The target is a lipoprotein from the Micrococcaceae family of bacteria. The site is a helical surface where aliphatic and aromatic side chains lie among acidic and polar ones, and the binder is a 69-residue minibinder that meets it with two helices and a leading loop.

Target sequence: MRVQKKLAVMSIGAAAIFGLTGCGTSLADSCEDFYEFDQEYATEIDRVMSTATSPDASDEDKAKAQDFVQEAREAFEEVVADAEDEEFLSSAGEIPPTYALFERFVEPDMTQEDQMELLQTGGMQSGLEAEAELIELCDAEIN

Starting binder sequence: KKKKKRHHFLNEMAEFAILFPISQLLKILKEDDDDDDDDDDDDEKKKKKNKEQLKFLIEQLKIVEALRN

Predicted structure:
């Protein structure tokens, strides 16, 4: 498959300085992708997770929550993989381990003790801080 | 131009992940008001551990709320 999504100027030498910042996925493009991801997945969290943490939750409800978090992680990882902007990558690159933490948190076989240990040792705060930095960066860029 | 509808995937997941064990610990600590098992120092250490875990979760919730803005 030919990678032609940046068709017109991709014939420039691979090390062209402006090609690194101008032709590929710009900060604005990556921020737009991040916001589309966030709107698609973040708005579903309350519904999906309320169902899965209900006392009446079935194994199917919990499996759906795990699938949801896995799908969200994979979608976010695609945003990161397409990104080329160093400021975006500095924050966004720190986020995937925290998605993995939540993917484990919702596994059907996790006990309450397992969940507590995960929260206490998983490094959740650094991922949250990185997400806040990414949002601040993208708010400044797009507005 | 205020954009205050920002959804934060990790922040919202963290809130759920924190609130669920808070509810479990609160239930456990209410049941520990009974005098059934005062014979063992291990039970008192577990109750203290549960209270420290609850304190940790409440502090994490404050961090989550602060970062949402």
């Amino acid at each position: 498959m030919r990678v032609q999504k940046k068709l017109a100027v991709m014939s420039i030498g691979a090390a062209a300085i402006f090609g690194l910042t101008g032709c590929g996925t710009s900060l604005a493009d990556s921020c737009e992708d991040f916001y589309e991801f966030d709107q698609e997945y973040a708005t579903e969290i309350d519904r999906v997770m309320s169902t899965a943490t209900s006392p009446d939750a079935s194994d199917e409800d919990k499996a759906k929550a795990q699938d949801f978090v896995q799908e969200a992680r994979e979608a976010f990882e695609e945003v990161v993989a397409d990104a080329e902007d160093e400021e975006f990558l500095s924050s966004a690159g720190e986020i995937p381990p925290t998605y993995a933490l939540f993917e484990r948190f919702v596994e059907p076989d996790m006990t309450q003790e397992d969940q507590m240990e995960l929260l206490q040792t998983g490094g959740m705060q650094s991922g949250l801080e990185a997400e806040a930095e990414l949002i601040e960066l993208c708010d400044a860029e797009i507005n | 131009k205020k954009k205050k509808k920002r959804h934060h995937f990790l922040n919202e997941m963290a809130e759920f992940a924190i609130l669920f064990p808070i509810s479990q610990l609160l239930k456990i600590l209410k049941e520990d008001d009974d005098d059934d098992d005062d014979d063992d120092d291990d039970d008192e250490k577990k109750k203290k551990k549960n209270k420290e875990q609850l304190k940790f979760l409440i502090e994490q919730l404050k961090i989550v709320e602060a970062l949402r803005n």

Structures and binding outcomes alike are computed, not measured. Each round is compared with the baseline, the best design so far, and every substitution is in the binder.

Round 1 combines F16L and A17D in the first helix. F16 lies across target I45, D46, M49 and S50, and A17 rests on target F102 and F105. Predicted affinity falls sharply, and the variant has no reliable docked position. The likeliest cause is a charge pressed against two aromatic rings, where it would shed water without finding a partner, though F16L may contribute.

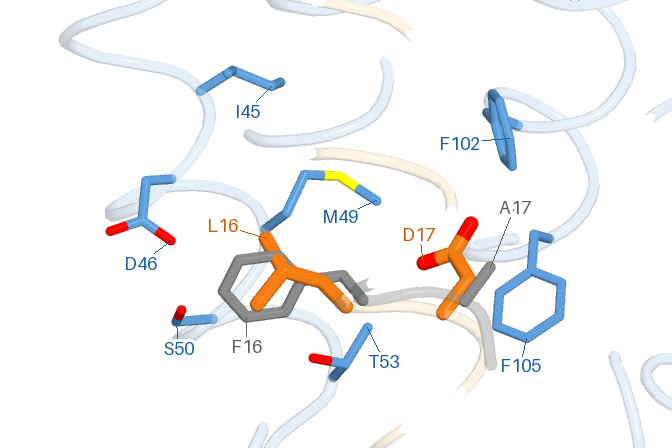
F16L and A17D near target I45, M49, F102 and F105, with old side chains gray, new ones orange and target residues blue. Here and below, any dashes link polar atoms that lie close in one sampled model; the description keeps to bonds found in a majority of the models.

Round 2 pairs K3Q with I18V. In the loop, K3 forms a salt bridge with target D139 and touches N143, while I18 packs against target M124. Predicted affinity is essentially unchanged, and the baseline stays. Q3 makes no lasting contact and V18 only grazes M124, which suggests that neither original contact carries much weight.

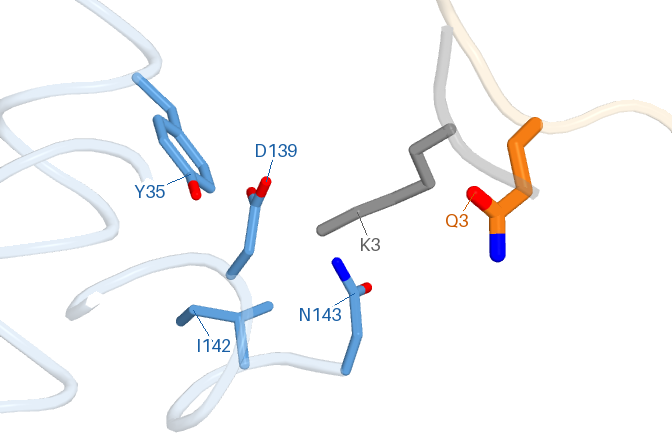
K3Q with target D139 and N143.

Round 3 tries A14E, at an alanine that sits among target F102, M124 and L128. The result is a steep fall in predicted affinity. No dependable complex emerges, probably because a hydrophobic space suited to a methyl group cannot take a long, charged side chain.

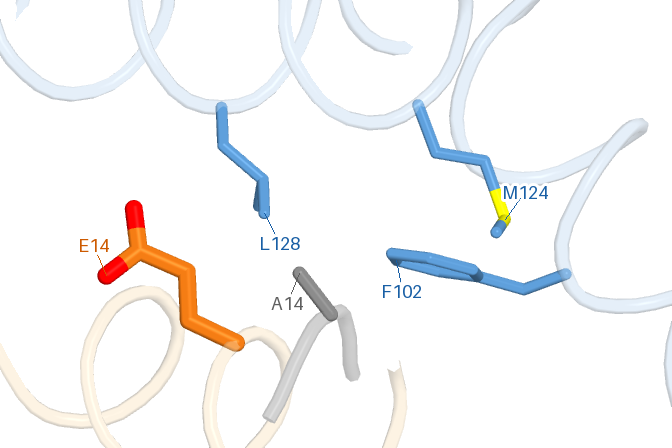
A14E with target F102, M124 and L128.

Round 4 makes F16L and F56V. F16 covers target I45, D46, M49 and S50, and F56, in the second helix, leans on target L119 and Q120. Predicted affinity falls. L16 keeps only M49 and V56 only Q120, and new hydrogen bonds elsewhere do not compensate. Lost packing is a plausible cause, but it cannot be assigned to either position. The complex does survive F16L here, which strengthens the case against A17D in round 1.

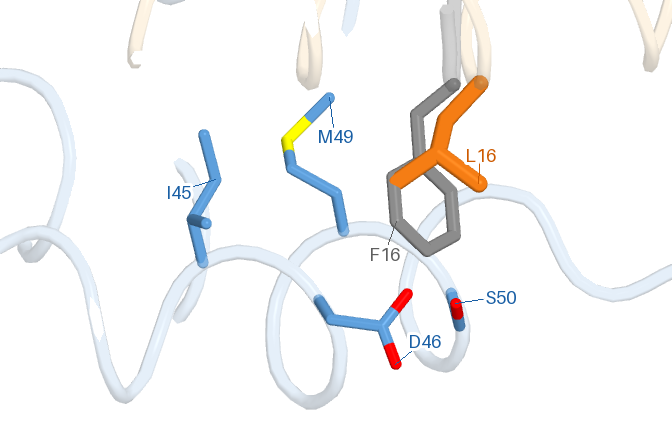
F16L with target I45, D46, M49 and S50.

Round 5 tests L57I, where the leucine packs against target M116. With this swap, predicted affinity falls. I57 still touches M116, so the contacts do not explain the loss. Isoleucine branches closer to the backbone and may suit the helix less well.

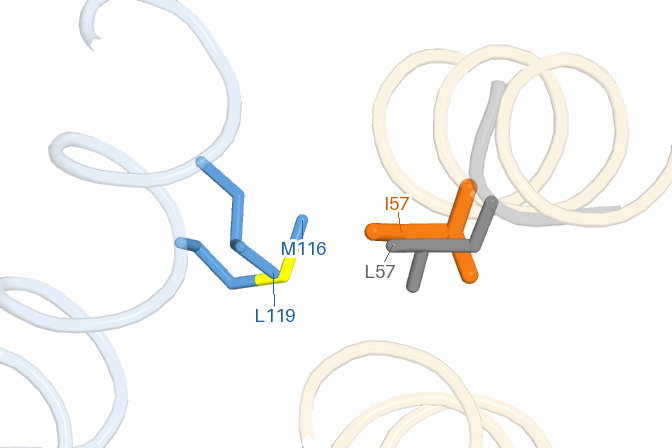
L57I with target M116 and L119.

Round 6 brings K49P and Q53V into the second helix. K49 only brushes target E113, and Q53 rests on target M116. The pair lowers predicted affinity. P49 has no consistent partner, and V53 touches M116 and Q120. Binder L25 takes up contact with M116 as binder L57 loses it, hinting that the helices shift. Both new residues tend to weaken helices, so either could be responsible.

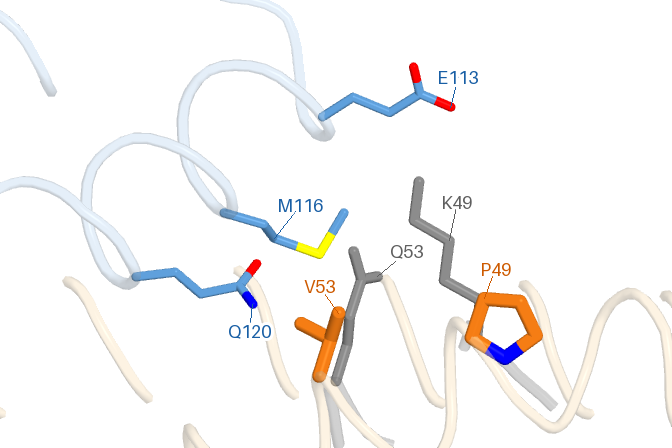
Q53V and K49P with target E113, M116 and Q120.

Round 7 joins K5A to A17Y. K5 is in marginal contact with target Q39, and A17 lies against target F102 and F105. Predicted affinity falls. A5 just reaches target D38, while Y17 adds target M49 and V106 and a hydrogen bond to the backbone of F102. However, binder A14 comes away from F102. The large ring may prop the helix off the surface, although the effect of K5A is not separated out.

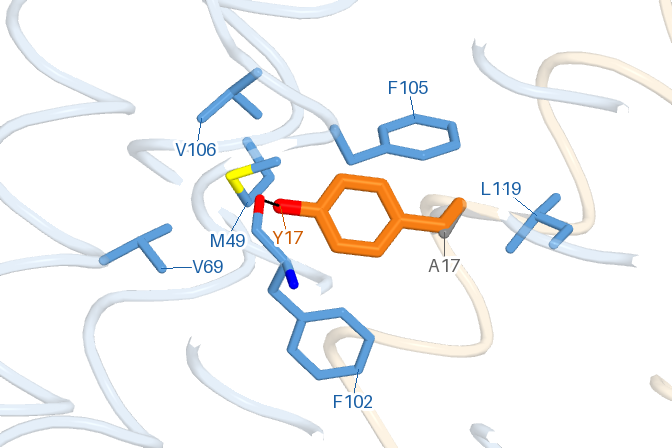
A17Y with target M49, F102, F105 and V106.

Round 8 tries H8G, at a loop histidine that packs on target I135. Predicted affinity rises, and H8G enters the baseline. G8 makes only glancing contact with target D38, A42, E131 and I135, but its surroundings adjust: binder R6 gains a salt bridge with target D38, binder L67 reaches target A132, and binder F16 shifts toward target T53. Glycine's small size and backbone freedom may let the loop and first helix settle more comfortably.

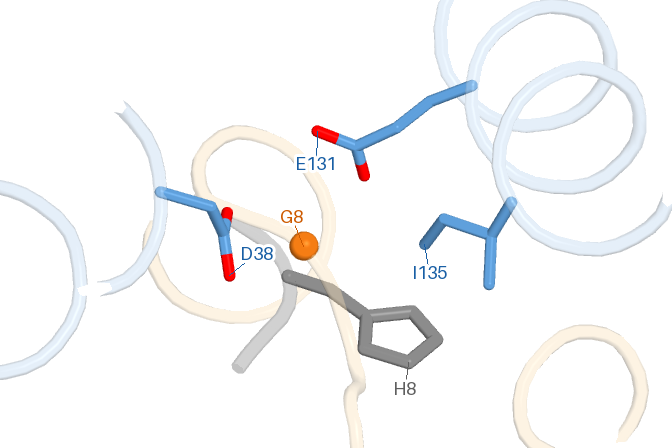
H8G with target D38, E131 and I135.

Round 9 makes F9P at the start of the first helix. F9 touches target Y41, A42, I45, F68, A72 and Y99, and has backbone hydrogen bonds with target D38 and E131. Predicted affinity rises, so F9P is carried forward. P9 touches only A42 and I45, but binder M13 now packs against target V69 and Y99, and binder R6 pairs with target D139. Proline is well suited to a helix's first turn, and removing the ring may let M13 sit deeper. A residue with many contacts is not necessarily the best one for its position.

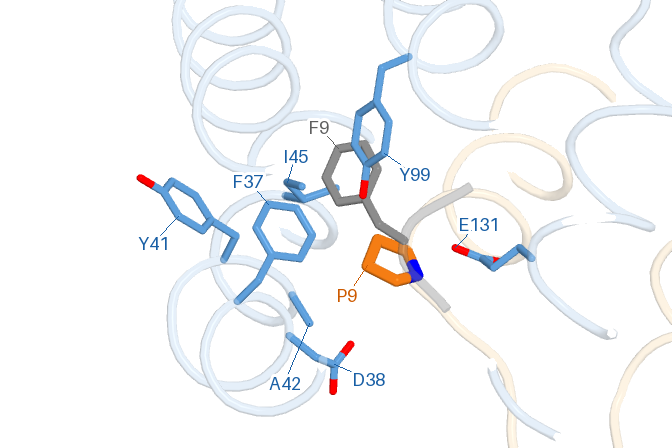
F9P with target D38, Y41, A42, I45 and Y99.

Round 10 combines F16R and P21Y. In this baseline F16 spans target D46, M49, S50 and T53, and P21 touches target M116. Together they bring predicted affinity down. R16 forms a salt bridge with D46, and Y21 spreads over target F105, Q112, Q115 and M116, with hydrogen bonds to Q115 and the Q112 backbone. Yet binder A14 and A17 both lose target F102, and binder I18 loses target M124. The new contacts seem to come at the cost of central packing, and either substitution could be the cause.

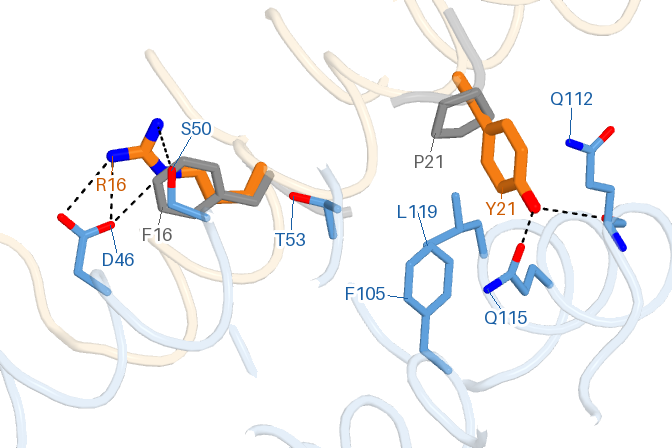
F16R and P21Y with target D46, S50, F105, Q112 and Q115.

Round 11 tests L10H. L10 nestles among target I95, T98, Y99 and F102, and its backbone hydrogen-bonds to target E131. Predicted affinity falls sharply, leaving no trustworthy binding pose. A flat, polar imidazole is probably a poor replacement for leucine in this largely nonpolar pocket.

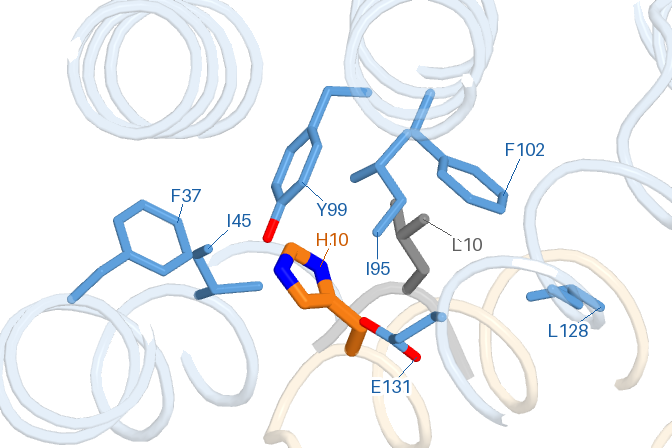
L10H, laid onto the earlier design's pose, with target I95, Y99, F102 and E131.

Round 12 pairs A17V with P21S. A17 packs against target F102 and F105, and P21 against target M116. Predicted affinity rises, and both join the baseline. V17 keeps the same aromatic partners, while S21 lightly touches target F105, M116 and L119. Binder I28 reaches target Q112 and binder Q60 hydrogen-bonds to target Q125, though a salt bridge from binder K49 to target E113 is lost. Valine may fill its space better, and removing a proline from within the helix may relieve strain, but the credit belongs to the pair.

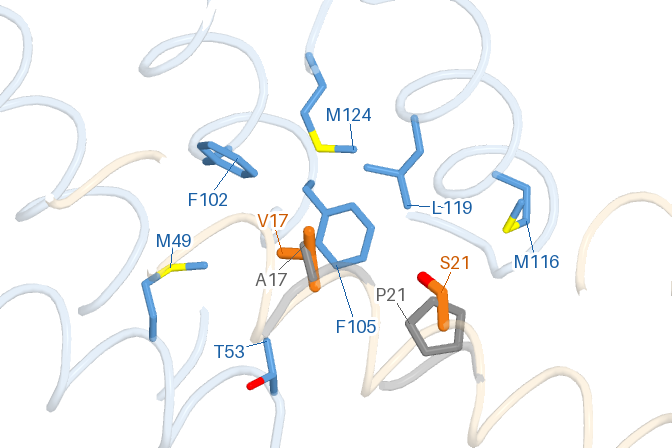
A17V and P21S with target F102, F105, M116 and L119.

Round 13 tries F16Q, replacing the ring that lies on target D46, M49 and S50. Predicted affinity holds level, and the baseline is kept. Q16 merely skims target D46, S50 and T53, so the ring's packing at this partly polar edge appears dispensable.

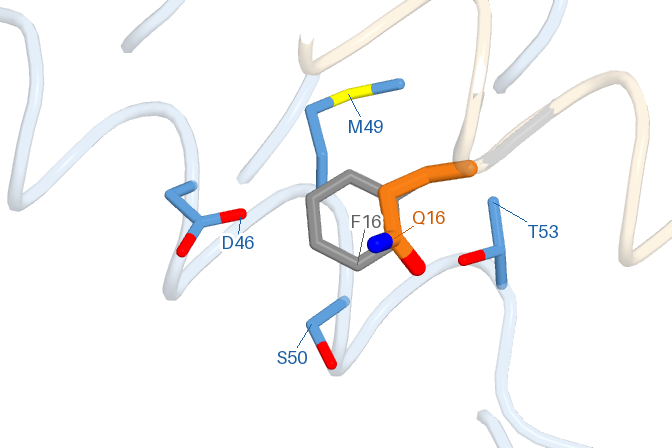
F16Q with target D46, M49, S50 and T53.

Round 14 makes N11Y, at a residue whose backbone hydrogen-bonds to target E131. Here predicted affinity falls. Y11 keeps that bond, but binder A14 trades target F102 for M124, and binder L67 loses target E129 and A132. The bulkier side chain may nudge both helices out of place.

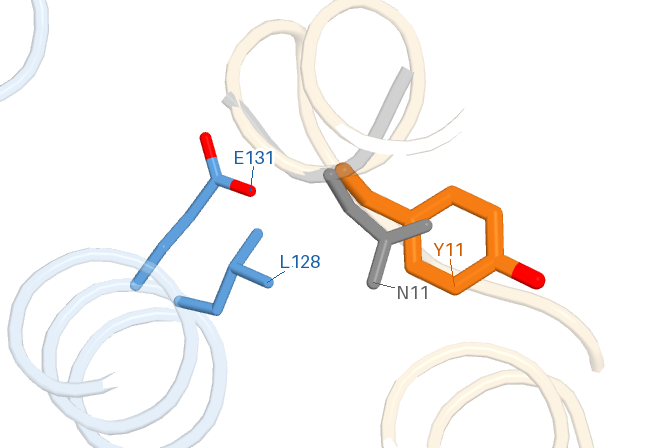
N11Y with target L128 and E131.

Round 15 combines S21L and I63V. S21 grazes target F105, M116 and L119, and I63 packs on target Q125. There is no real change in predicted affinity, and neither is adopted. L21 packs against target F105, Q115 and M116, V63 retains Q125, and binder I28 loses target Q112. These positions may be tolerant, or small gains and losses may cancel.

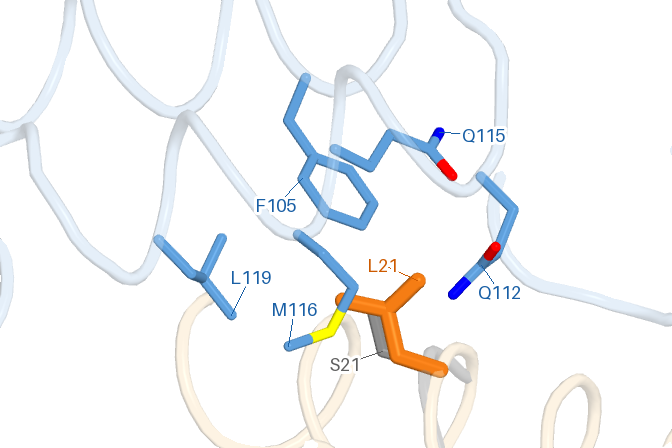
S21L with target F105, Q115 and M116.

Round 16 joins G8S to L10F. G8 sits loosely by target D38, E131 and I135, and L10 fills the pocket of target I95, T98, Y99 and F102. Predicted affinity falls steeply. S8 hydrogen-bonds to E131, and F10 keeps the pocket contacts and adds target G127. Around them, however, binder P9 loses target I45, binder N11 loses its bond to E131, and binder M13 loses target V69. An oversized ring lifting the start of the helix would explain this, though giving up glycine at position 8 may also matter.

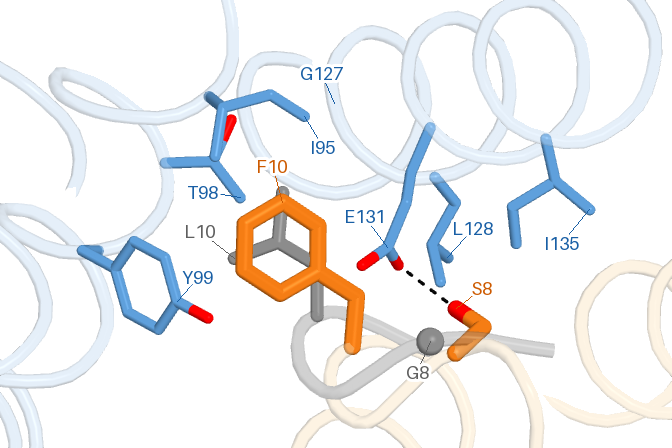
L10F and G8S with target I95, T98, Y99, G127 and E131.

Round 17 tests F16H, again at the ring covering target D46, M49 and S50. Predicted affinity stays about where it was, as does the baseline. H16 hydrogen-bonds to D46 and packs against target M49, S50 and T53. A bond this close to solvent probably gains little over bonding to water.

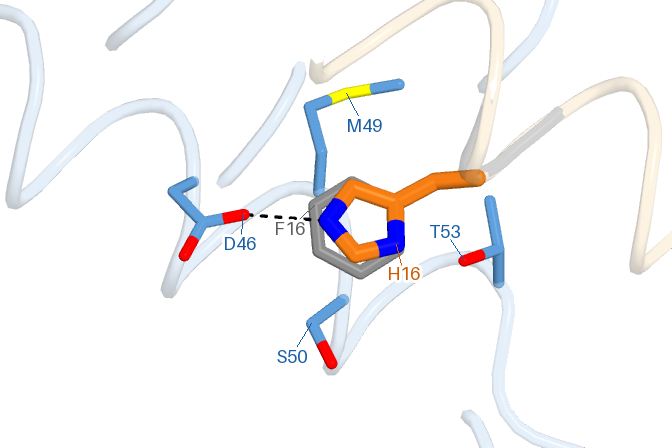
F16H with target D46, M49, S50 and T53.

Round 18 couples F16H with Q24E. F16 has the same partners, target D46, M49 and S50, and Q24 just reaches target Q112. The pair leaves predicted affinity roughly steady and is not kept. H16 again bonds to D46, and E24 remains at the fringe of Q112, apparently too peripheral for its charge to matter.

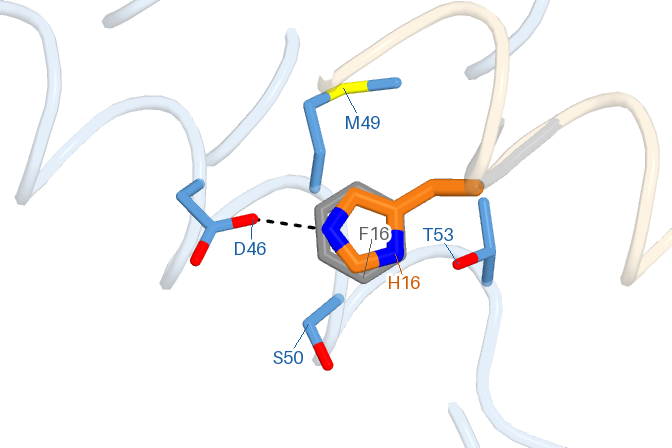
F16H in the variant carrying Q24E, with target D46, M49, S50 and T53.

The best design is the baseline from round 12, carrying H8G, F9P, A17V and P21S. Its predicted affinity is far above that of the start, and its interface is modelled with confidence.

Final binder sequence: KKKKKRHGPLNEMAEFVILFSISQLLKILKEDDDDDDDDDDDDEKKKKKNKEQLKFLIEQLKIVEALRN

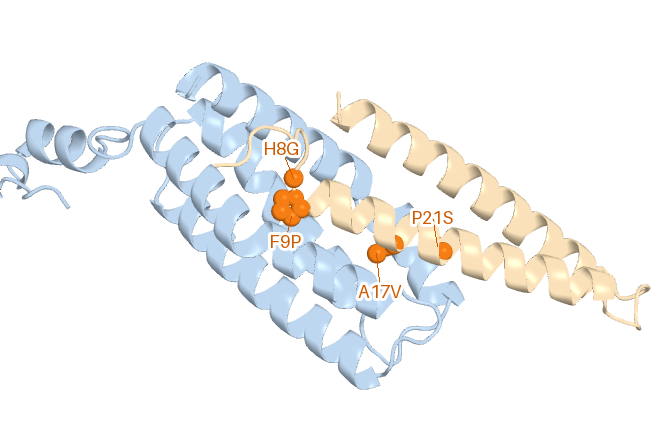
The final complex, with the target pale blue, the binder pale orange and side chains that differ from the start as orange spheres.

The predictions favor a first helix seated closely on the hydrophobic patch around target F102. Binder position 10 does best with leucine in the pocket of target I95, T98, Y99 and F102, and position 14 with alanine against target F102 and L128. Position 17 suits a compact nonpolar residue, alanine or valine, against target F102 and F105. Binder M13, never varied, connects target I45, M49, V69, Y99 and F102. Glycine at 8 and proline at 9 are favored where the helix begins, next to the backbone bonds from binder L10 and N11 to target E131. On the second helix, leucine is preferred to isoleucine at 57, against target M116, and binder F56 is worth keeping against target L119 and Q120, although it was changed only in a pair.

Binder position 16 accepts phenylalanine, glutamine or histidine, and positions 3, 18, 24 and 63 tolerate the paired changes tried. The predictions disfavor charged or polar side chains at 10, 14 and 17, and variants with large rings at 10, 11 or 17. Added contacts deserve particular caution when they pull binder A14 away from target F102.